# A nanobody against 40S ribosomal protein S12

The starting design is a 122-residue nanobody (VHH) that sits against the C-terminal strand and neighbouring surface of 40S ribosomal protein S12 from Lygus hesperus. All structures described here, and all gains, losses and neutral effects, are computational estimates rather than measurements.

Target: MQNEQEDKQFTIDELRVVVRNSQLCNGLARGLHECVKTIDRSQGHLCILNAGLSEDNYKRVIKALCAKRNVPIVYVNSNMVLGEMVGLARLKPDGTPAKIVKCSCAVIREWGIESEARQAVSKGISASTEIFL

Starting nanobody: QVQLVETGGGLVQAGGSLRLSCAASGNFYSINAMGWYRQAPGKQRELVAAIMSSGSTVYADSVQGRFTISRDNAKNAVYLQMNSLTPEDTAVYFCNAAIRPSPTSYSIERYWGQGTQVTVSS

Co-folded model of the target and the binder:
């Protein structure tokens, strides 16, 4: 018997690919203001939200809008992880991060180029509308 | 090769309380997050509460203020204190853990418990 439900596993690396492809086609909303506008206009396909937000009102607004507009949410650990993922990191010459600009929220408006990573992410968010990583 | 063991479900009258427990065991590098989903008959499984390795928490709107998630890092365990229960809280509750199996990868594997029934009578 399959006791462990095989979740449509996707990884942070796969999510990073999906986010990067969205950004490359200018389809990625970043930060609170742009994300709220994108979700409210029913243009969001996936919201990536920092679960560690201390601002309850900000987090509550995003969650309410996503629920109203049927936008799935993936929760991540920190602004630093999200900032790195959405390309707000500066790199040293050796390729290590010099500075990561914090980002609290990102929304995929357009997926961009197709990938196996997108297929994995799409399966995961179809199975659950809210996922923590 | 991770196993989640859930305990604490049962039958309770409306207004009552239950405490769910879930412990992770097996081989892994670290637990990125743990939490609870629930599924009532004929409904989609929904996130109830989660706690991240940072200590940050997320709650479904329907349980905010009534449920409290907490963790014991030494035991790799998560607990859900459920107060002011209503019949609408009746569901199978599933523990879920997002686990990093290796220190050299950002891979996250997700594991589910077997589920524990919570029934709230009116």

Numbering is sequential along each chain and follows no antibody scheme. The target's Phe132 lies at the centre of the interface, surrounded by the nanobody's Ala33, Tyr37, Leu47, Ala50, Met52, Asn96 and Ala98. Beside it, target Tyr75 is covered by binder Leu47, Met52 and Val58. Polar links include a hydrogen bond from binder Asn32 to target Asn77 and a salt bridge from binder Arg110 to target Asp7.

Every change is in the nanobody, and each mutant is built on and compared with the template, the best design up to that point.

## S53L, Y59F and E109N

Ser53 and Glu109 only graze target Asn77 and Gln9, respectively, while Tyr59 hydrogen-bonds through its backbone to target Lys63. Predicted binding is about the same, and the template is kept. Phe59 retains the backbone bond, which needs no tyrosine hydroxyl. Leu53 brushes target Asn77 and Asn109 brushes target Thr11, so these side chains probably contribute little here.

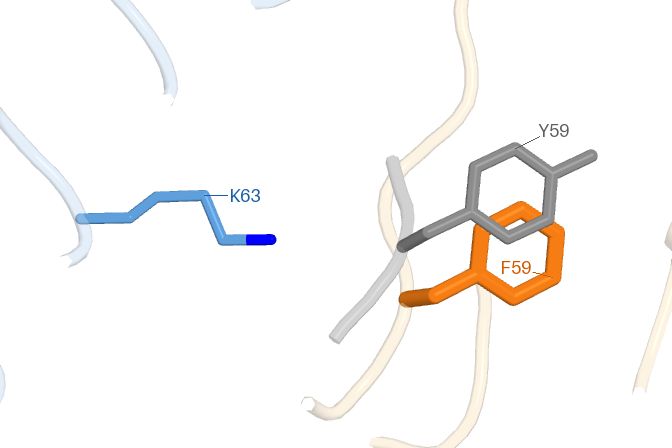
Y59F beside target Lys63, with the old side chain in gray, the new one in orange and the target in blue. In every panel, a dashed line is a polar contact in that particular model; the discussion ignores those that don't recur across predictions.

## S56N and R110H

Ser56 in CDR2 rests on target Gly52, and Arg110 in CDR3 pairs with target Asp7. The modelled interaction gets stronger, and this mutant becomes the template.

Asn56 stays on Gly52, while His110 trades the salt bridge for packing against target Gln9, Phe132 and Leu133. Framework residues Tyr37, Gln44 and Arg45 gain contacts with target Ile131 or Ser128, although binder Ala98 leaves Leu133. A compact ring may suit the target's hydrophobic C-terminus better than a long charged chain, but neither change is tested alone.

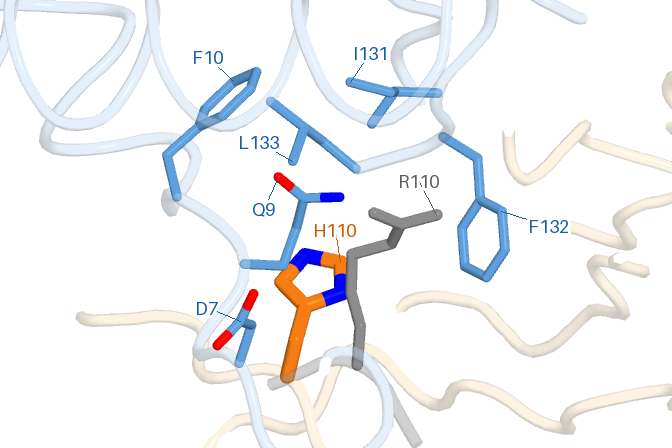
R110H with target Asp7, Gln9, Phe132 and Leu133.

## N56Y and Y106H

Asn56 lies against target Gly52, whereas Tyr106 in CDR3 has no lasting contact with the target. The mutant is predicted to bind far worse and cannot be placed reliably. Tyrosine may be too bulky beside the Gly52 loop, though an effect of His106 on the shape of CDR3 is also possible.

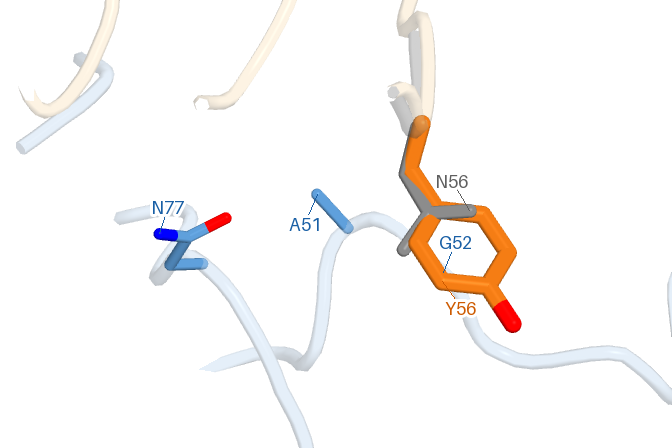
N56Y laid onto the template's pose, near target Ala51, Gly52 and Asn77.

## A33L, S54P and T57S

Ala33 in CDR1 touches target Phe132. In CDR2, Ser54 hydrogen-bonds to target Asn77, and Thr57 skims target Ala51 and Lys59. Together the changes are predicted to weaken binding greatly, leaving no dependable model of the complex. Leucine could crowd Phe132, while proline removes a hydroxyl and constrains the loop. Their separate effects are unresolved here.

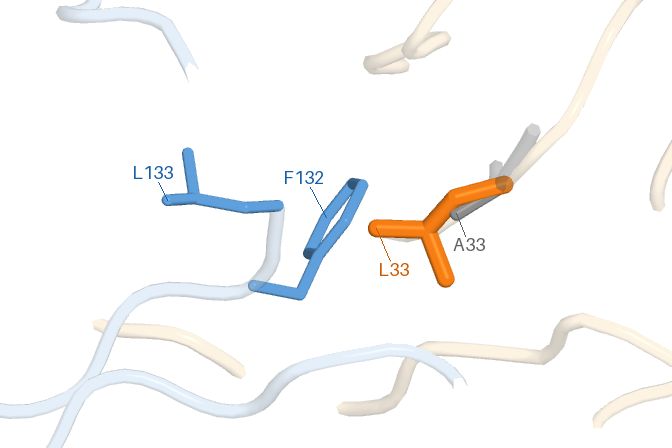
A33L laid onto the template's pose, beside target Phe132 and Leu133.

## A50W

Ala50 in CDR2 sets its methyl group against target Phe132. With tryptophan there, the modelled interaction gets much weaker and no clear binding mode emerges. The indole probably takes up the room that the target's ring needs.

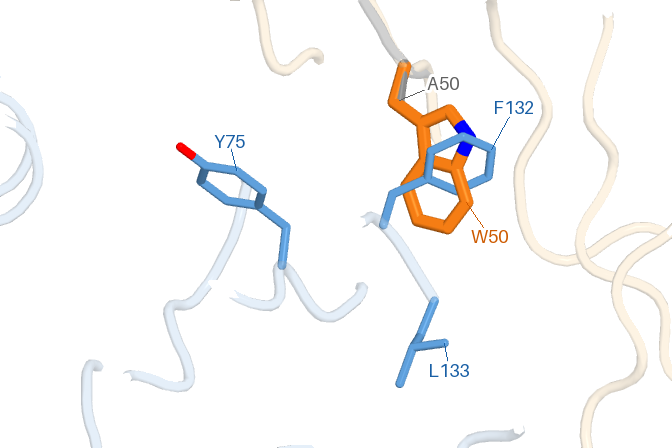
A50W laid onto the template's pose, with target Tyr75, Phe132 and Leu133.

## I108Y

Ile108 in CDR3 makes only glancing contact with target Thr11 and Ile12. Tyrosine is predicted to improve binding and is carried forward. It touches the same two residues just as lightly, and a new contact appears elsewhere, between framework Phe94 and target Met1. The local contacts do not explain the gain.

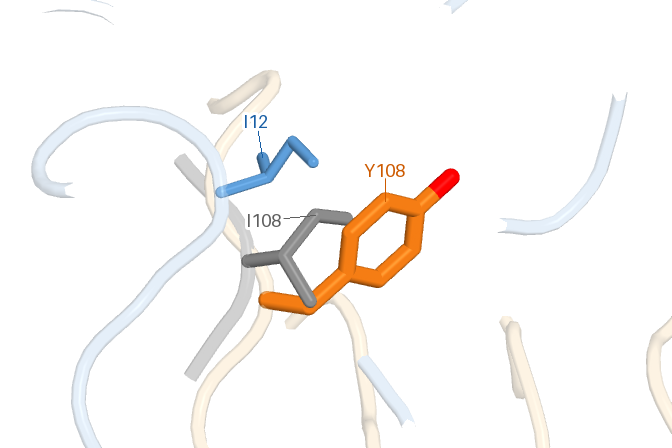
I108Y next to target Ile12.

## G35F, V58T and Y59M

Gly35 in CDR1 just reaches target Phe132, Val58 covers target Ala51 and Tyr75, and the Tyr59 backbone bonds to target Lys63. This combination is predicted to impair binding severely, and the nanobody's placement becomes uncertain. Phe35 may intrude on the space for Phe132, and Thr58 would bring a hydroxyl into a largely nonpolar contact. No single change can be blamed.

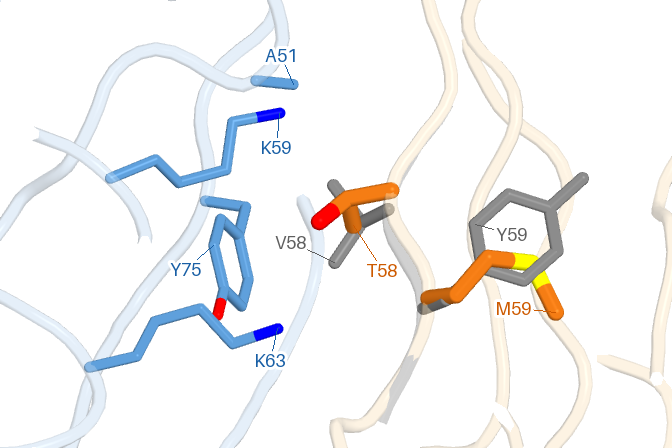
V58T and Y59M laid onto the template's pose, with target Ala51, Lys59, Lys63 and Tyr75.

## A33L

Ala33, which borders target Phe132, now changes alone. The mutant is predicted to bind far worse, with no trustworthy pose. Leu33 is thus enough to cause a loss like that of the earlier triple mutant, although this does not clear S54P or T57S. As at position 50, a small side chain seems necessary to leave room for the target's ring.

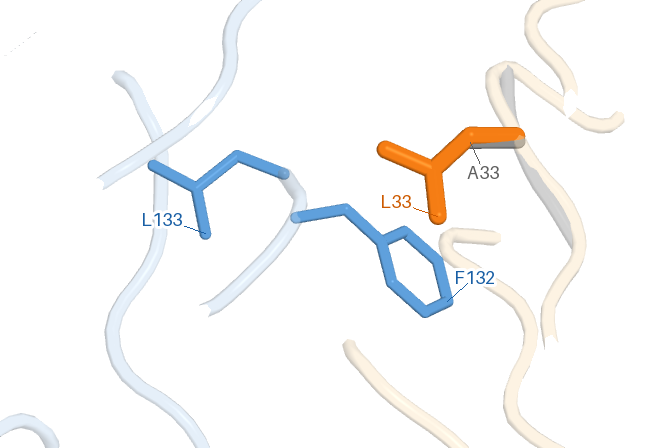
A33L and target Phe132 and Leu133, shown in the template's pose.

## M52F, T104S and S107D

Met52 in CDR2 lies across target Ala51, Tyr75 and Asn77. In CDR3, Thr104 has no consistent partner and Ser107 hydrogen-bonds to target Asp13. The changes are predicted to strengthen binding, and all three enter the template.

Phe52 keeps the methionine's partners and adds target Val76 and Phe132. Ser104 remains unengaged. Asp107 lies against target Thr11 and Asp13, hydrogen-bonding to the first and to the backbone of the second, but it also brings two negative charges close together. An aromatic ring touching both Tyr75 and Phe132 is a plausible source of the gain, though this mutant does not isolate it.

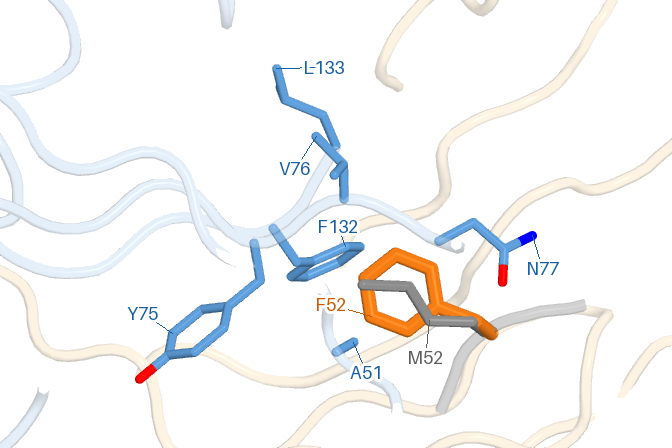
M52F among target Ala51, Tyr75, Val76, Asn77 and Phe132.

## V58D and Y108E

Val58 sits on target Ala51 and Tyr75, while Tyr108 lightly touches target Thr11. The modelled interaction becomes far weaker, and no convincing complex forms. Burying a carboxylate at position 58 is probably costly, which fits the loss seen in the mutant containing V58T. Glu108 could also hurt by adding negative charge near target Asp13.

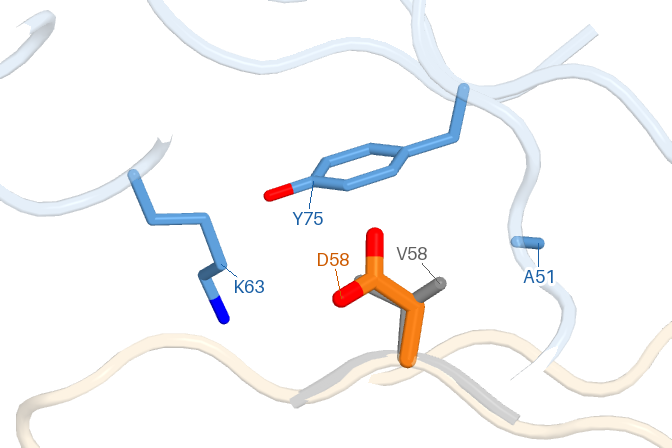
V58D laid onto the template's pose, with target Ala51, Lys63 and Tyr75.

## D107G

Asp107 packs and hydrogen-bonds with target Thr11 and Asp13. Removing its side chain leaves predicted binding essentially unchanged, and the template keeps aspartate. Gly107 retains only a faint contact with Asp13. Relief of charge repulsion may offset the lost bonds, or those bonds may be worth little. Either reading points indirectly to Phe52 as the likelier source of the earlier gain.

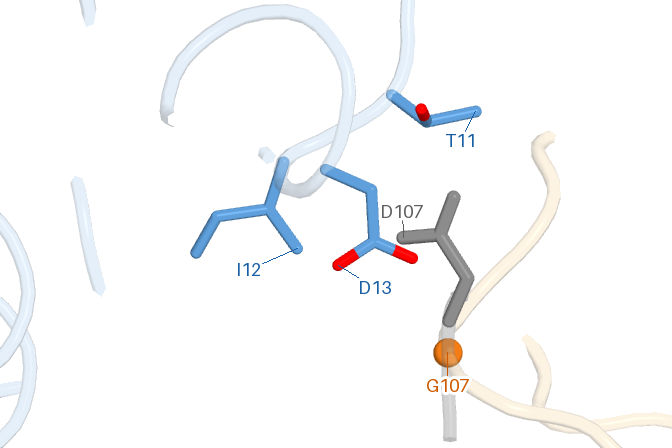
D107G beside target Thr11, Ile12 and Asp13.

## N56W and D107K

In this template, Asn56 rests on target Ala51 and Gly52 and hydrogen-bonds to the backbone of target Asn77. Asp107 engages target Thr11 and Asp13. The mutant is predicted to bind much worse.

Lys107 forms a salt bridge with Asp13 but gives up Thr11, and Trp56 keeps the packing without the hydrogen bond. Binder Phe52, Val58 and Trp112 also lose contacts with target Val76, Ala51 and Asp7, respectively. The large indole may disturb the fit of CDR2, and the new charge pair does not make up for the losses.

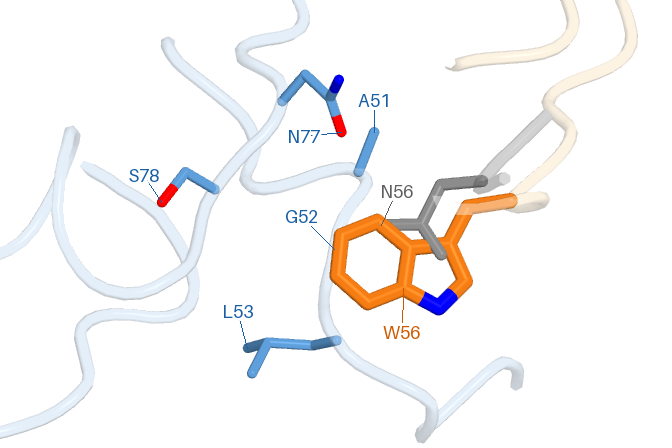
N56W with target Ala51, Gly52, Leu53, Asn77 and Ser78.

## N32Q and N56L

Asn32 in CDR1 hydrogen-bonds to target Asn77 and the backbone of target Leu133. Asn56 links the target's Ala51, Gly52 and Asn77 backbone. Replacing both is predicted to weaken binding sharply, and the nanobody adopts a different pose. Binder Gln32 now meets target Leu32 and the backbone of target His33, while Leu56 touches target Val36. The original placement may depend on short amides around Asn77, since glutamine is longer and leucine's side chain cannot hydrogen-bond.

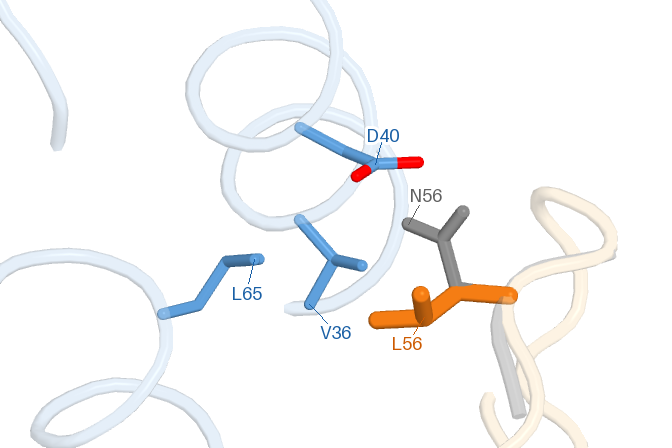
N56L with the template binder laid onto the mutant's pose, near target Val36, Asp40 and Leu65.

## A50T and N56V

Ala50 contacts target Phe132, and Asn56 contacts target Ala51, Gly52 and the Asn77 backbone. The modelled interaction gets far weaker, with no well-defined arrangement. Both replacements branch close to the backbone. Threonine may crowd Phe132, as proposed for tryptophan, while valine lacks the amide that bonds to Asn77. Either or both could be responsible.

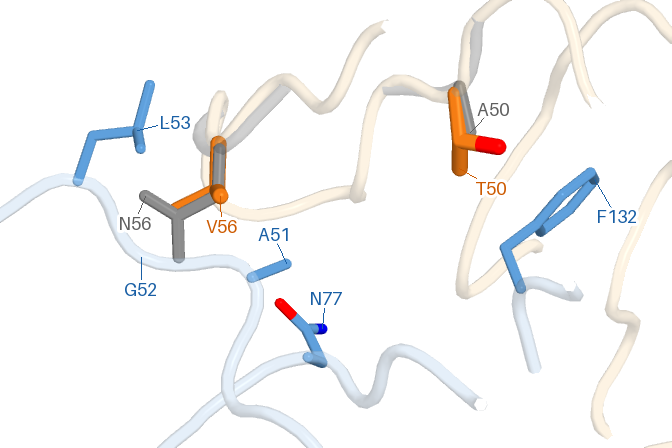
N56V and A50T laid onto the template's pose, with target Ala51, Gly52, Asn77 and Phe132.

## S54F

Ser54 hydrogen-bonds to target Asn77. Phenylalanine here is predicted to impair binding heavily, and the complex cannot be modelled with confidence. The likely cause is the exchange of a small hydrogen-bonding group for a bulky nonpolar ring at a polar spot.

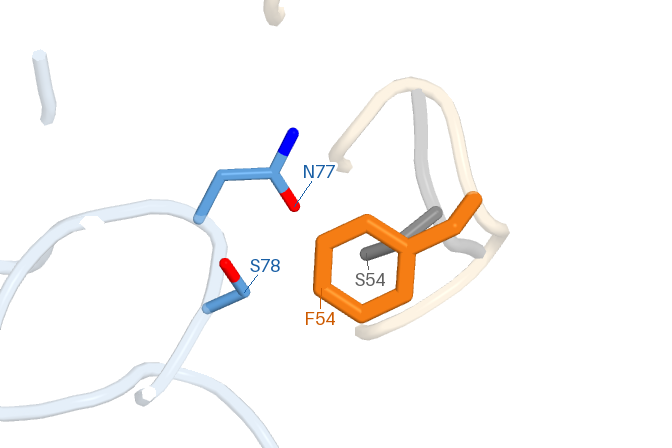
S54F laid onto the template's pose, beside target Asn77 and Ser78.

## F52W

Phe52 spans target Ala51, Tyr75, Val76, Asn77 and Phe132. The mutant is predicted to bind about equally well, so phenylalanine stays. Trp52 keeps these partners and adds a hydrogen bond to the backbone of target Leu133. Meanwhile, target Asn77 gains a bond from binder Asn56 but loses those from Asn32 and Ser53. The gains and losses appear to cancel.

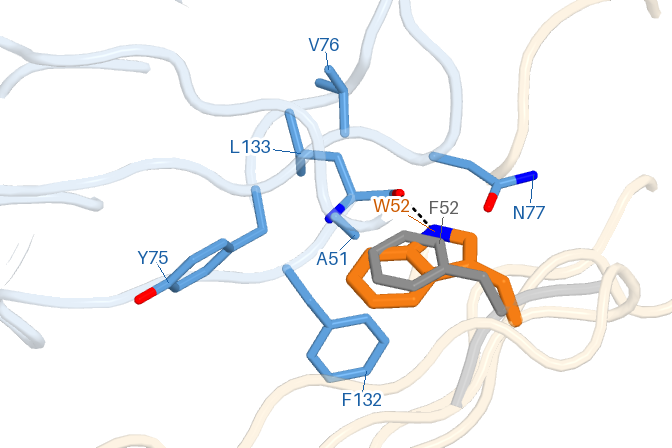
F52W among target Ala51, Tyr75, Val76, Asn77, Phe132 and Leu133.

## The final design and the target's preferences

The best design carries M52F, S56N, T104S, S107D, I108Y and R110H, and is predicted to bind far better than the starting nanobody.

Final nanobody: QVQLVETGGGLVQAGGSLRLSCAASGNFYSINAMGWYRQAPGKQRELVAAIFSSGNTVYADSVQGRFTISRDNAKNAVYLQMNSLTPEDTAVYFCNAAIRPSPSSYDYEHYWGQGTQVTVSS

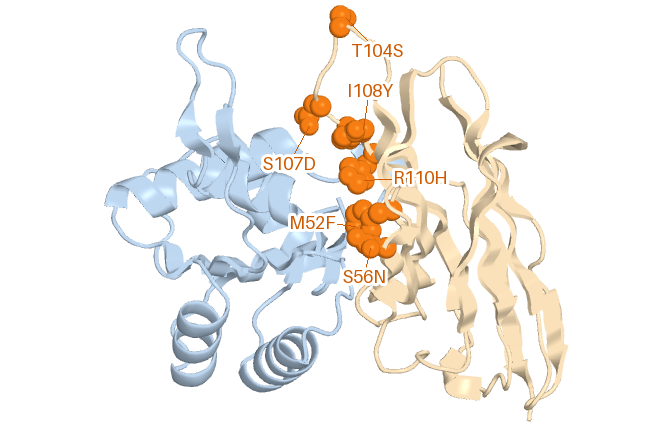
The final complex, with the target in pale blue, the nanobody in pale orange and the side chains that differ from the start as orange spheres.

The predictions favor a binder that encloses target Phe132 without crowding it. That means alanine at binder positions 33 and 50, with Tyr37, Leu47, Asn96 and His110 completing the enclosure. Over target Tyr75, they favor an aromatic residue at position 52, either phenylalanine or tryptophan, together with nonpolar Val58. Around target Asn77, they favor short hydrogen-bonding side chains, namely the binder's Asn32, Ser54 and Asn56. In CDR3, tyrosine is preferred to isoleucine at 108 for unclear reasons, while 107 accepts aspartate or glycine.

The clearest things to avoid are bulky side chains at binder positions 33, 50 and 54, each predicted to be damaging alone. The predictions also disfavor aromatic or aliphatic residues at 56, polar or charged residues at 58, glutamine at 32 and phenylalanine at 35, although that evidence comes only from combined changes.